# An antibody Fv against a bacterial methyltransferase

The target is a bacterial methyltransferase, possibly a single domain of it.

Target sequence: MSNDTATATTTQSTWVASGPAGAVGSIHRTGDGFAIRVGREADYHGAYPTLDVAKRAMHAALGPGADRPEFTEH

Starting Fv, numbered sequentially along each chain: VH: EVQLVESGGGLVQPGGSLRLSCAASGFTLGWYNMHWVRQAPGQGLEWVAYIYALLGETSYADSVKGRFTISADTSKNTAYLQMNSLRAEDTAVYYCARLTVRIDSSGSPSKRFYWGQGTLVTVSS VL: DIQMTQSPSSLSASVGDRVTITCRASQSSISSFAWYQQKPGKAPKLLIYSATNLESGVPSRFSGSRSGTDFTLTISSLQPEDFATYYCQQHSSSTSILTFGQGTKVEIK

Here is the predicted structure of the unmutated complex.
Amino acid sequence: MSNDTATATTTQSTWVASGPAGAVGSIHRTGDGFAIRVGREADYHGAYPTLDVAKRAMHAALGPGADRPEFTEH
Amino acid sequence: EVQLVESGGGLVQPGGSLRLSCAASGFTLGWYNMHWVRQAPGQGLEWVAYIYALLGETSYADSVKGRFTISADTSKNTAYLQMNSLRAEDTAVYYCARLTVRIDSSGSPSKRFYWGQGTLVTVSS
Amino acid sequence: DIQMTQSPSSLSASVGDRVTITCRASQSSISSFAWYQQKPGKAPKLLIYSATNLESGVPSRFSGSRSGTDFTLTISSLQPEDFATYYCQQHSSSTSILTFGQGTKVEIK
Repeated sequence: MSNDTATATTTQSTWVASGPAGAVGSIHRTGDGFAIRVGREADYHGAYPTLDVAKRAMHAALGPGADRPEFTEH
Repeated sequence: EVQLVESGGGLVQPGGSLRLSCAASGFTLGWYNMHWVRQAPGQGLEWVAYIYALLGETSYADSVKGRFTISADTSKNTAYLQMNSLRAEDTAVYYCARLTVRIDSSGSPSKRFYWGQGTLVTVSS
Repeated sequence: DIQMTQSPSSLSASVGDRVTITCRASQSSISSFAWYQQKPGKAPKLLIYSATNLESGVPSRFSGSRSGTDFTLTISSLQPEDFATYYCQQHSSSTSILTFGQGTKVEIK
């Protein structure tokens, strides 16, 4: 159960994705959705409608067979 | 620095095919939402297609569905627009554009599109 | 789909004039709205992002505003280099597509 689409609006703006060797990226709220930043890219990308979809996009960005990252609110 | 360079435009007869390329540098293209937008001579801007490569999602304007295919090749850091069954009304400058989100120092997000220079497609007998 | 109705389609103005261009969205769910300037033979140039924010390097005579589904670009004192075509553009996470207004050609009087 990796799908956390809570019905309550979260007040958090940023989530850090952590893999086995540390941070692998982050997610930022964009008003109407979410954007992700993978690794040390300068810019965020995406227009994901929910945090759950953004988390799936982050996982996909890590490549086939990668462990799901842990997401920490900030 | 970020660059998008379109190529592959030219003169083609109705019913013909062309493949446009959007070569990217300065970022990993496969991680970004990429768009094609066209502008017919003397006309406004018309969205054509997008690709969300990370989710495997594509979408097309009704005017091109079934004829155009957007794709990306991550090993070449390039997006493509395969255009088949071309018609005179497809004559246009074709731009690729990258969607980004900038988070300013106050934490406020904004969406930005970076545009390439365009490549001209002329569909004429 | 969200449709953008831009007006006027063209206007004639003199240097120094205040120019106002409007776009109306068919829905209020727009989260990203921009104004672009385009000169012949060139790609569109971003002027205003997030409806009201001036892009870096754009002169302060340009400003944007929003009231509900109505978006406005204002040029407070038109300069010779401002004769161009202007487009509004929206994007939202729910539709994921770009929608543009029809354009406003600003011509010298």

All structures and binding effects described here are computed, not measured.

## VL S92A

VL S92, in CDR-L3, only grazes target D32, and replacing it with alanine removes its hydroxyl group. The model predicts improved binding to the target, and this becomes the working design.

A92 makes the same marginal contact. Elsewhere, VH L99 comes to rest against target A47, while VL S31 loses its hydrogen bond and packing with target D32. The hydroxyl appears dispensable, but these contacts do not explain the gain.

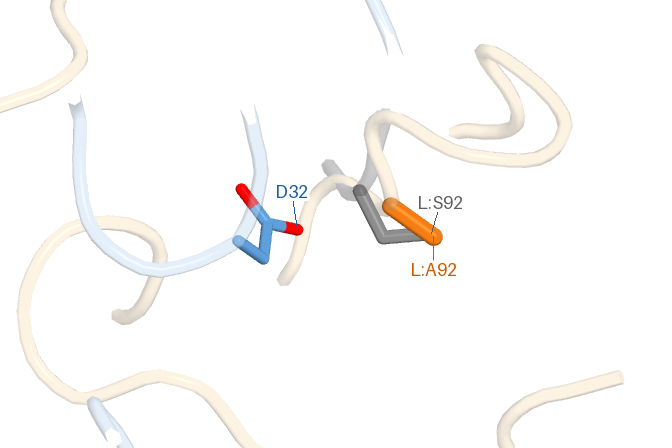
VL S92A beside target D32, with the old side chain in gray, the new one in orange and the target in blue. In every panel, a dashed line is a polar contact in that particular model; the text follows the consensus of the predictions, so the two can differ.

## VH L54F and VL S31R

VH L54, in CDR-H2, lies against helical target residues A57, A60 and A61. VL S31, in CDR-L1, hydrogen-bonds to the backbone of target T30. Should they become phenylalanine and arginine, recognition of the target is predicted to deteriorate sharply. The pair is discarded.

The model finds no reliable placement for this Fv, so there are no new contacts to read. Both replacements add bulk, and either might crowd a close approach to the target, but their effects cannot be separated.

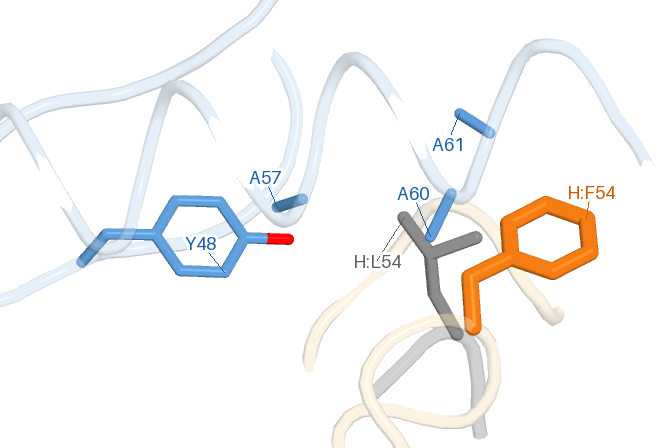
VH L54F with target Y48, A57, A60 and A61.

## VH W31R and VH V101I

VH W31, in CDR-H1, covers target V38, E41 and H45, and its backbone hydrogen-bonds to H45. VH V101, in CDR-H3, touches target T30, A35 and Y44 and forms a main-chain hydrogen bond with Y44. Under W31R and V101I together, the interface is expected to become stronger. Both enter the working design.

R31 preserves the tryptophan's contacts and adds a salt bridge to target E41. Arginine suits such a site because its long stem can pack while its tip pairs with a carboxylate. I101 keeps the main-chain bond and exchanges contact with target T30 for G46. Nearby, VH L99 moves from target A47 to G46, and VH L55 reaches target R56. The salt bridge is a plausible source of the gain, although neither replacement is tested alone.

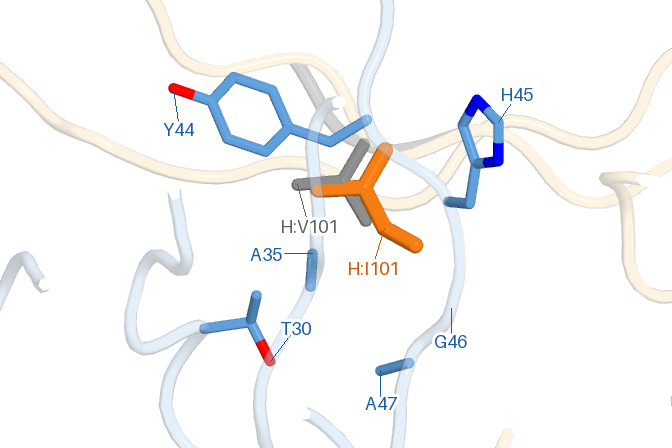
VH V101I with target T30, A35 and the stretch from Y44 to A47.

## VH Y32K and VH L99M

VH Y32, in CDR-H1, leans on target H45, and VH L99, in CDR-H3, lies against target G46. The variant with lysine and methionine at these positions shows reduced binding in the prediction and is set aside.

K32 still reaches H45, whereas M99 only skims G46 and A47. A new backbone hydrogen bond from VH G107 to target H28 does not rescue the design. Giving up a rigid ring and loosening the fit at G46 could each contribute.

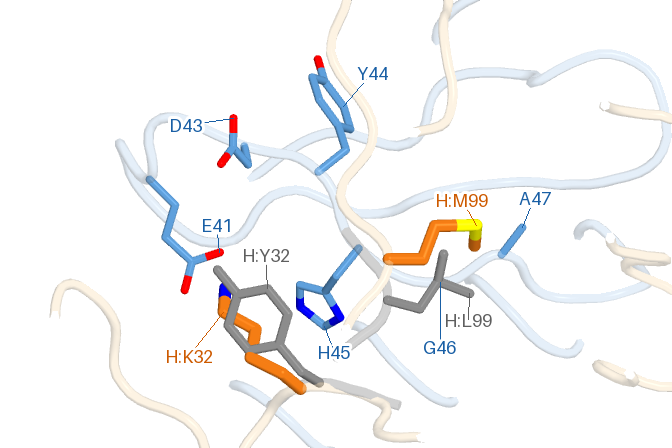
VH Y32K and L99M with target E41 and the stretch from D43 to A47.

## VL I30S

VL I30, in CDR-L1, has no persistent contact with the target. Replacing it with serine is predicted to make the Fv bind no differently, and the working design keeps isoleucine.

S30 does not engage the target either. A large change in size and polarity seems to matter little here, probably because the position lies outside the contact surface.

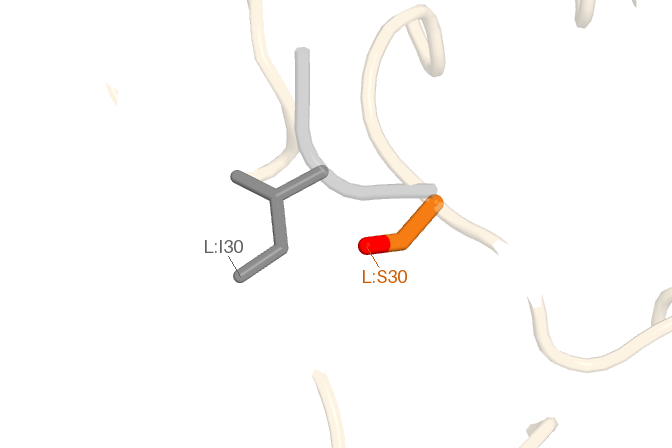
VL I30S, with no target residue near enough to be drawn.

## VH Y52I

VH Y52, in CDR-H2, hydrogen-bonds to the backbone of target A47 and rests against target Y48. For isoleucine at this position, the model reports essentially unaltered binding. Tyrosine stays.

I52 cannot make the side-chain hydrogen bond and only brushes Y48. However, VH N33 now touches target G46, and VL S31 recovers its hydrogen bond and packing with target D32. These gains may offset the loss.

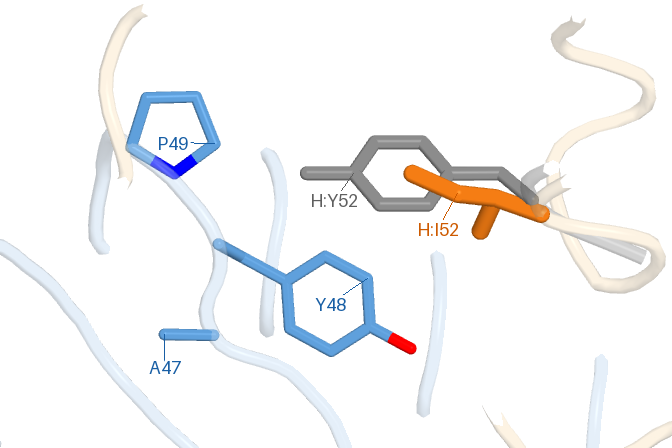
VH Y52I with target A47, Y48 and P49.

## VH L99P

This design changes only VH L99, the leucine against target G46. Should proline take its place, recognition of the target is expected to deteriorate, so the replacement is not kept.

P99 makes only slight contact with G46. A salt bridge appears between VH R98 and target D43, as does the hydrogen bond from VH G107 to target H28, but they do not make up the difference. Glycine has no side chain to offer, so a partner must reach its backbone, and proline is probably too short. It may also constrain CDR-H3.

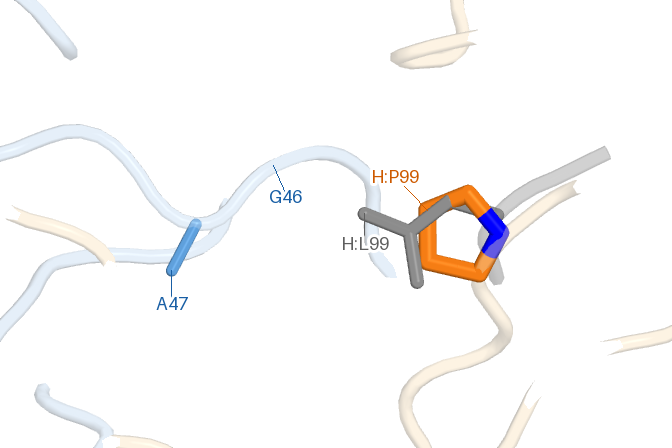
VH L99P with target G46 and A47.

## VL S96G

VL S96, in CDR-L3, sits at the very edge of contact with target A47. Under S96G, the modelled interface becomes stronger, and glycine joins the working design.

G96 has no lasting contact with the target, and no other contact changes, so the contacts leave the gain unexplained. Glycine may let the loop adopt a more comfortable backbone conformation, but that is conjecture.

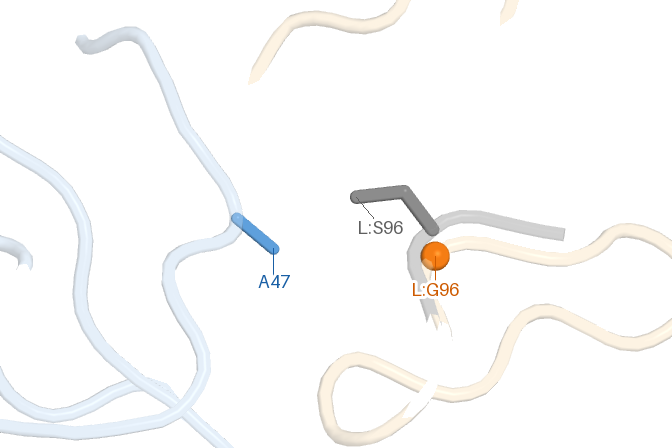
VL S96G beside target A47.

## VH Y32R and VH Y52A

This design replaces two tyrosines: VH Y32, against target H45, and VH Y52, which engages target Y48 and the backbone of A47. The variant with Y32R and Y52A shows reduced predicted binding and is not carried forward.

R32 maintains contact with H45, but A52 no longer reaches the target. CDR-H3 also readjusts: VH L99 slips from target G46 to A47, and VH T100 trades its hydrogen bond to the backbone of target Y44 for contact with D43. Either missing ring could be responsible.

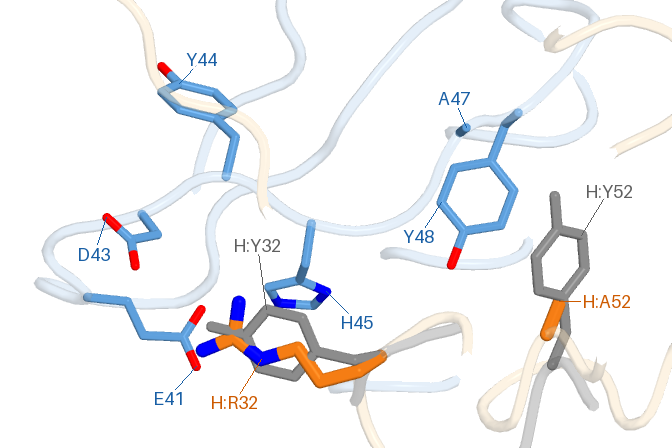
VH Y32R and Y52A with target E41, D43, Y44, H45, A47 and Y48.

## VH R31D

VH R31 spans target V38, E41 and H45, with a salt bridge to E41 and a backbone hydrogen bond to H45. According to the prediction, R31D makes the Fv bind the target worse. Arginine is retained.

D31 holds on to H45 but loses V38 and E41. The backbone bond survives, as it needs no particular side chain. The likely cost is twofold: aspartate is too short to cover the patch, and it brings a negative charge near the target's glutamate.

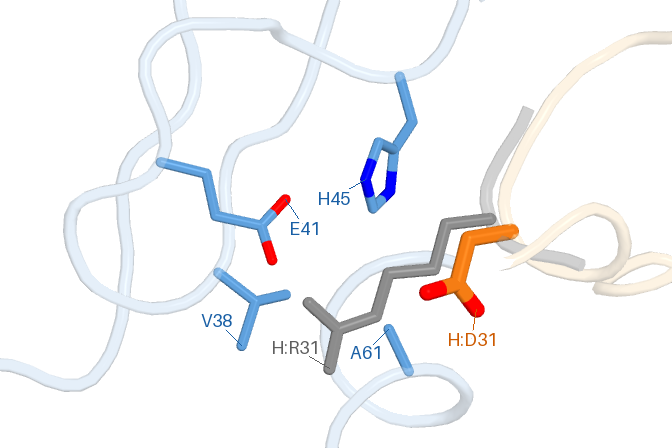
VH R31D with target V38, E41, H45 and A61.

## VH Y52I alongside VL G96

Y52I is tried again, now in the working design that carries VL G96. As before, VH Y52 touches target Y48 and hydrogen-bonds to the backbone of A47. The model returns binding that is about the same, and tyrosine again stays.

This time I52 sits against Y48 and the Fv shifts on the target. VH N33 takes over hydrogen bonding to the A47 backbone, and VH Y32 bonds to target D43. In exchange, VH T100 and I101 lose their hydrogen bonds to target Y44, and VH L55 leaves Y48. Similar predicted binding can thus arise from different sets of contacts.

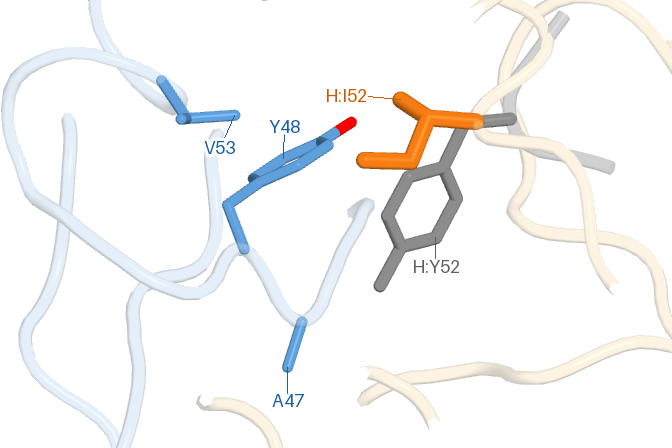
VH Y52I with target A47, Y48 and V53.

## VH I101L

VH I101 contacts target A35 and Y44 and pairs with the Y44 backbone. Should it become leucine, recognition of the target is predicted to continue much as before. The working design keeps isoleucine.

L101 preserves those interactions and extends to target G46 and A47, while VH I103 loses touch with target H28. The site apparently accepts either branching pattern, perhaps because the main-chain bond is available to both.

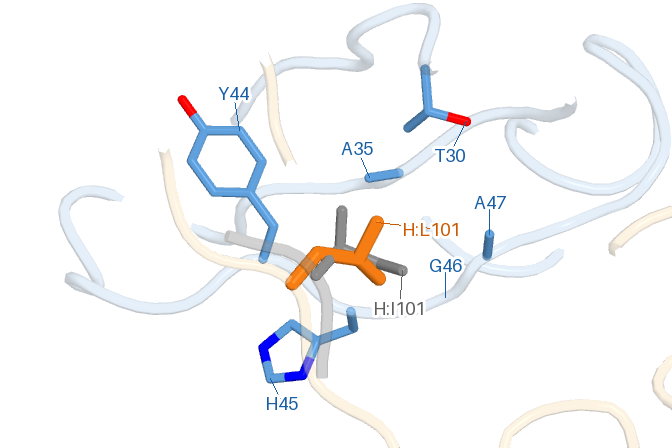
VH I101L with target T30, A35 and the stretch from Y44 to A47.

## VH R98K

VH R98, at the base of CDR-H3, is only fleetingly in contact with target D43 in the working design. Under R98K, the computed interface becomes neither stronger nor weaker, and the replacement is not adopted.

K98 is equally marginal. VH T100 exchanges its hydrogen bond to target Y44 for contact with D43, and VH I101 reaches target A47. Preserving the charge at a peripheral position seems to cost little.

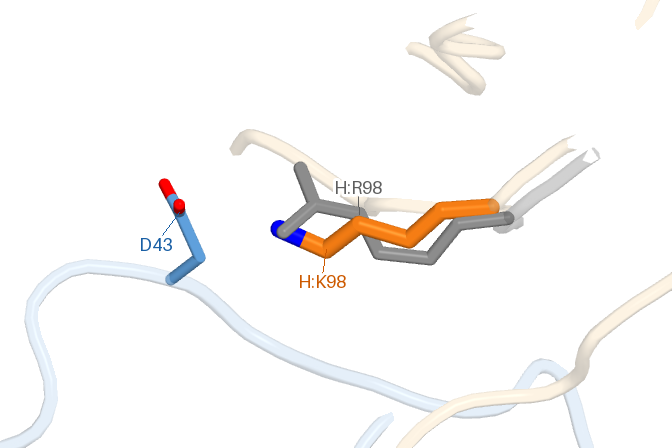
VH R98K beside target D43.

## VH L55G

VH L55, in CDR-H2, nestles among target Y48 and the helical residues R56 and A57. The L55G variant shows greatly reduced binding in the model and is discarded.

G55 makes no stable contact, and neighboring VH L54 loses target A60. VH T100 also gives up its bond to target Y44, but it does so under R98K without a predicted penalty. The better explanation is the loss of a hydrophobic anchor, possibly compounded by a more flexible loop.

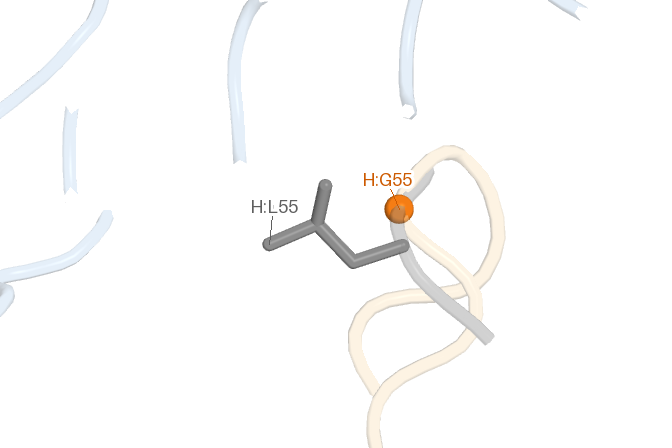
VH L55G, with the previous Fv laid onto the new pose and no target residue near enough to be drawn.

## VH Y32F and VH L99K

VH Y32 and L99 contact the adjacent target residues H45 and G46. Replacing them with phenylalanine and lysine is predicted to make the Fv bind far worse, and neither change is kept.

No dependable binding pose emerges. Y32F removes only a hydroxyl, whereas L99K puts a charge where a nonpolar side chain meets the target. Lysine is therefore the likelier cause, though this design cannot establish that.

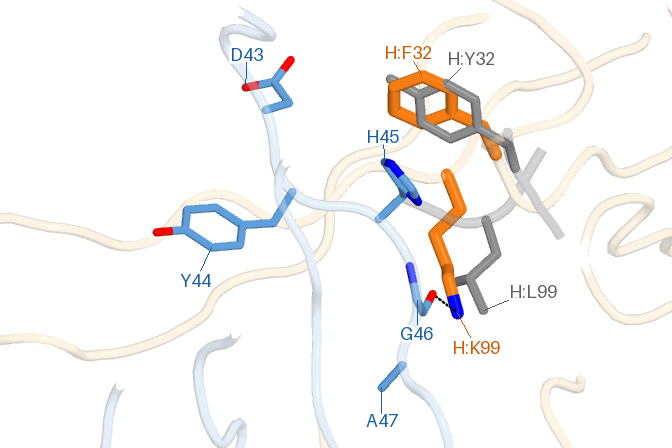
VH Y32F and L99K with the target stretch from D43 to A47.

## VH L99V

Here VH L99, against target G46, is shortened to valine. The model predicts impaired binding to the target, so leucine remains.

V99 scarcely reaches G46, and VH T100 and I101 readjust as they do under R98K. Valine is nonpolar and restricts the backbone less than proline, yet it too falls short, which suggests that reach matters. The contact also loosens with the longer methionine in the earlier pair, so leucine's shape may count as well.

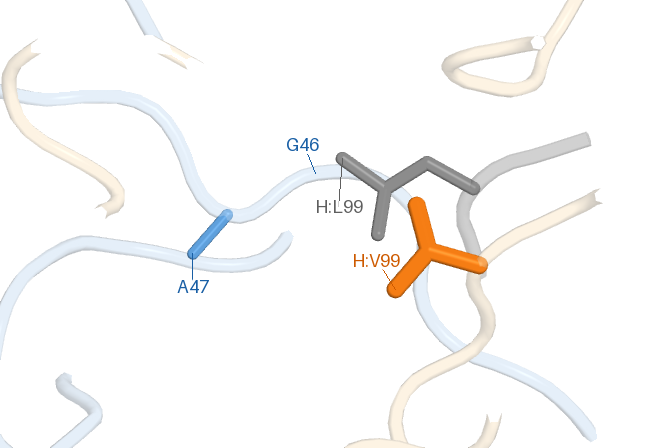
VH L99V with target G46 and A47.

## VH Y32R

VH Y32, resting on target H45, is now replaced on its own. Should it become arginine, recognition of the target is expected to deteriorate. The working design keeps tyrosine.

R32 leaves H45 and forms a salt bridge with target D43, while VH L99 loses target G46 and VH T100 loses its bond to target Y44. The new ion pair apparently does not repay the disturbed packing. Y32R may therefore account for the earlier decline with Y52A, leaving the effect of that alanine unresolved.

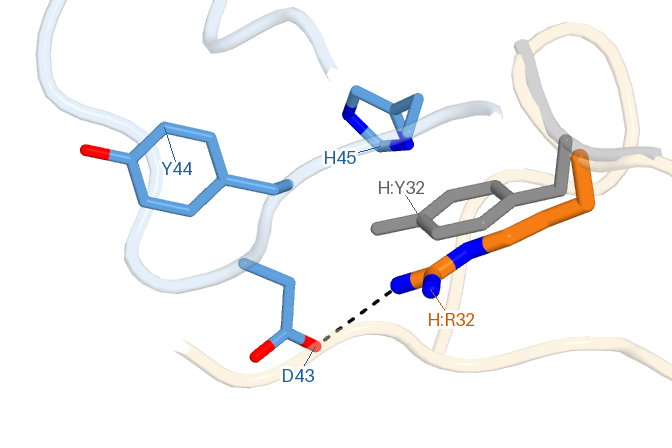
VH Y32R with target D43, Y44 and H45.

## What this target wants from a binder

The best design carries VH W31R, VH V101I, VL S92A and VL S96G. It is predicted to bind far better than the starting Fv, with moderate confidence in the modelled interface.

Final Fv: VH: EVQLVESGGGLVQPGGSLRLSCAASGFTLGRYNMHWVRQAPGQGLEWVAYIYALLGETSYADSVKGRFTISADTSKNTAYLQMNSLRAEDTAVYYCARLTIRIDSSGSPSKRFYWGQGTLVTVSS VL: DIQMTQSPSSLSASVGDRVTITCRASQSSISSFAWYQQKPGKAPKLLIYSATNLESGVPSRFSGSRSGTDFTLTISSLQPEDFATYYCQQHASSTGILTFGQGTKVEIK

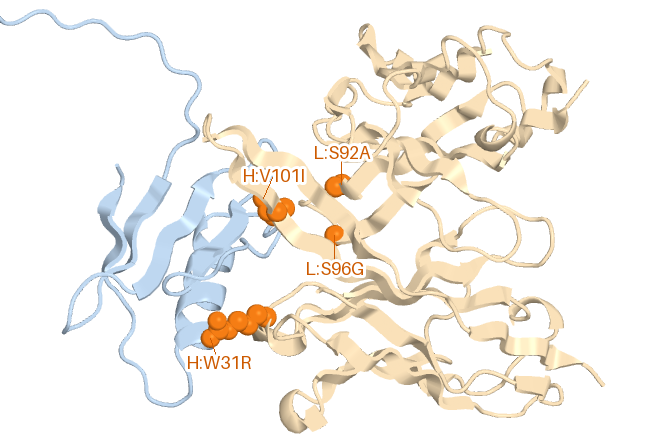
The final complex, with the target in pale blue, the Fv in pale orange and the side chains that differ from the start as orange spheres.

Along the target loop from E41 to Y48, the predictions favor a long, positive side chain at VH 31, where arginine covers V38 and H45 and pairs with E41. They favor tyrosine at VH 32 against H45 and leucine at VH 99 against G46. At VH 101, isoleucine or leucine can contact A35 and Y44 while the backbone pairs with Y44.

Between target Y48 and the helix, they favor a substantial hydrophobic side chain at VH 55, with leucine retained at VH 54. VH 52 accepts tyrosine or isoleucine, and VH 98 arginine or lysine. In CDR-L3, alanine at VL 92 and glycine at VL 96 are preferred to serine, for reasons the contacts do not reveal.

Other contacts in the final model are untested by replacement. VH E57 and K111 form salt bridges with target R56 and D32, respectively, and VL S93 hydrogen-bonds to D32. VH T100 bonds to the backbone of target Y44, VH I103 touches target H28 and Y44, and VH P109 touches target T30.

The predictions disfavor aspartate at VH 31, arginine at VH 32, shorter side chains at VH 99 and, most strongly among single replacements, glycine at VH 55. They also warn against VH L54F with VL S31R, and VH Y32F with L99K, although only as pairs. Overall, they favor adding a charged partner where it preserves the existing packing.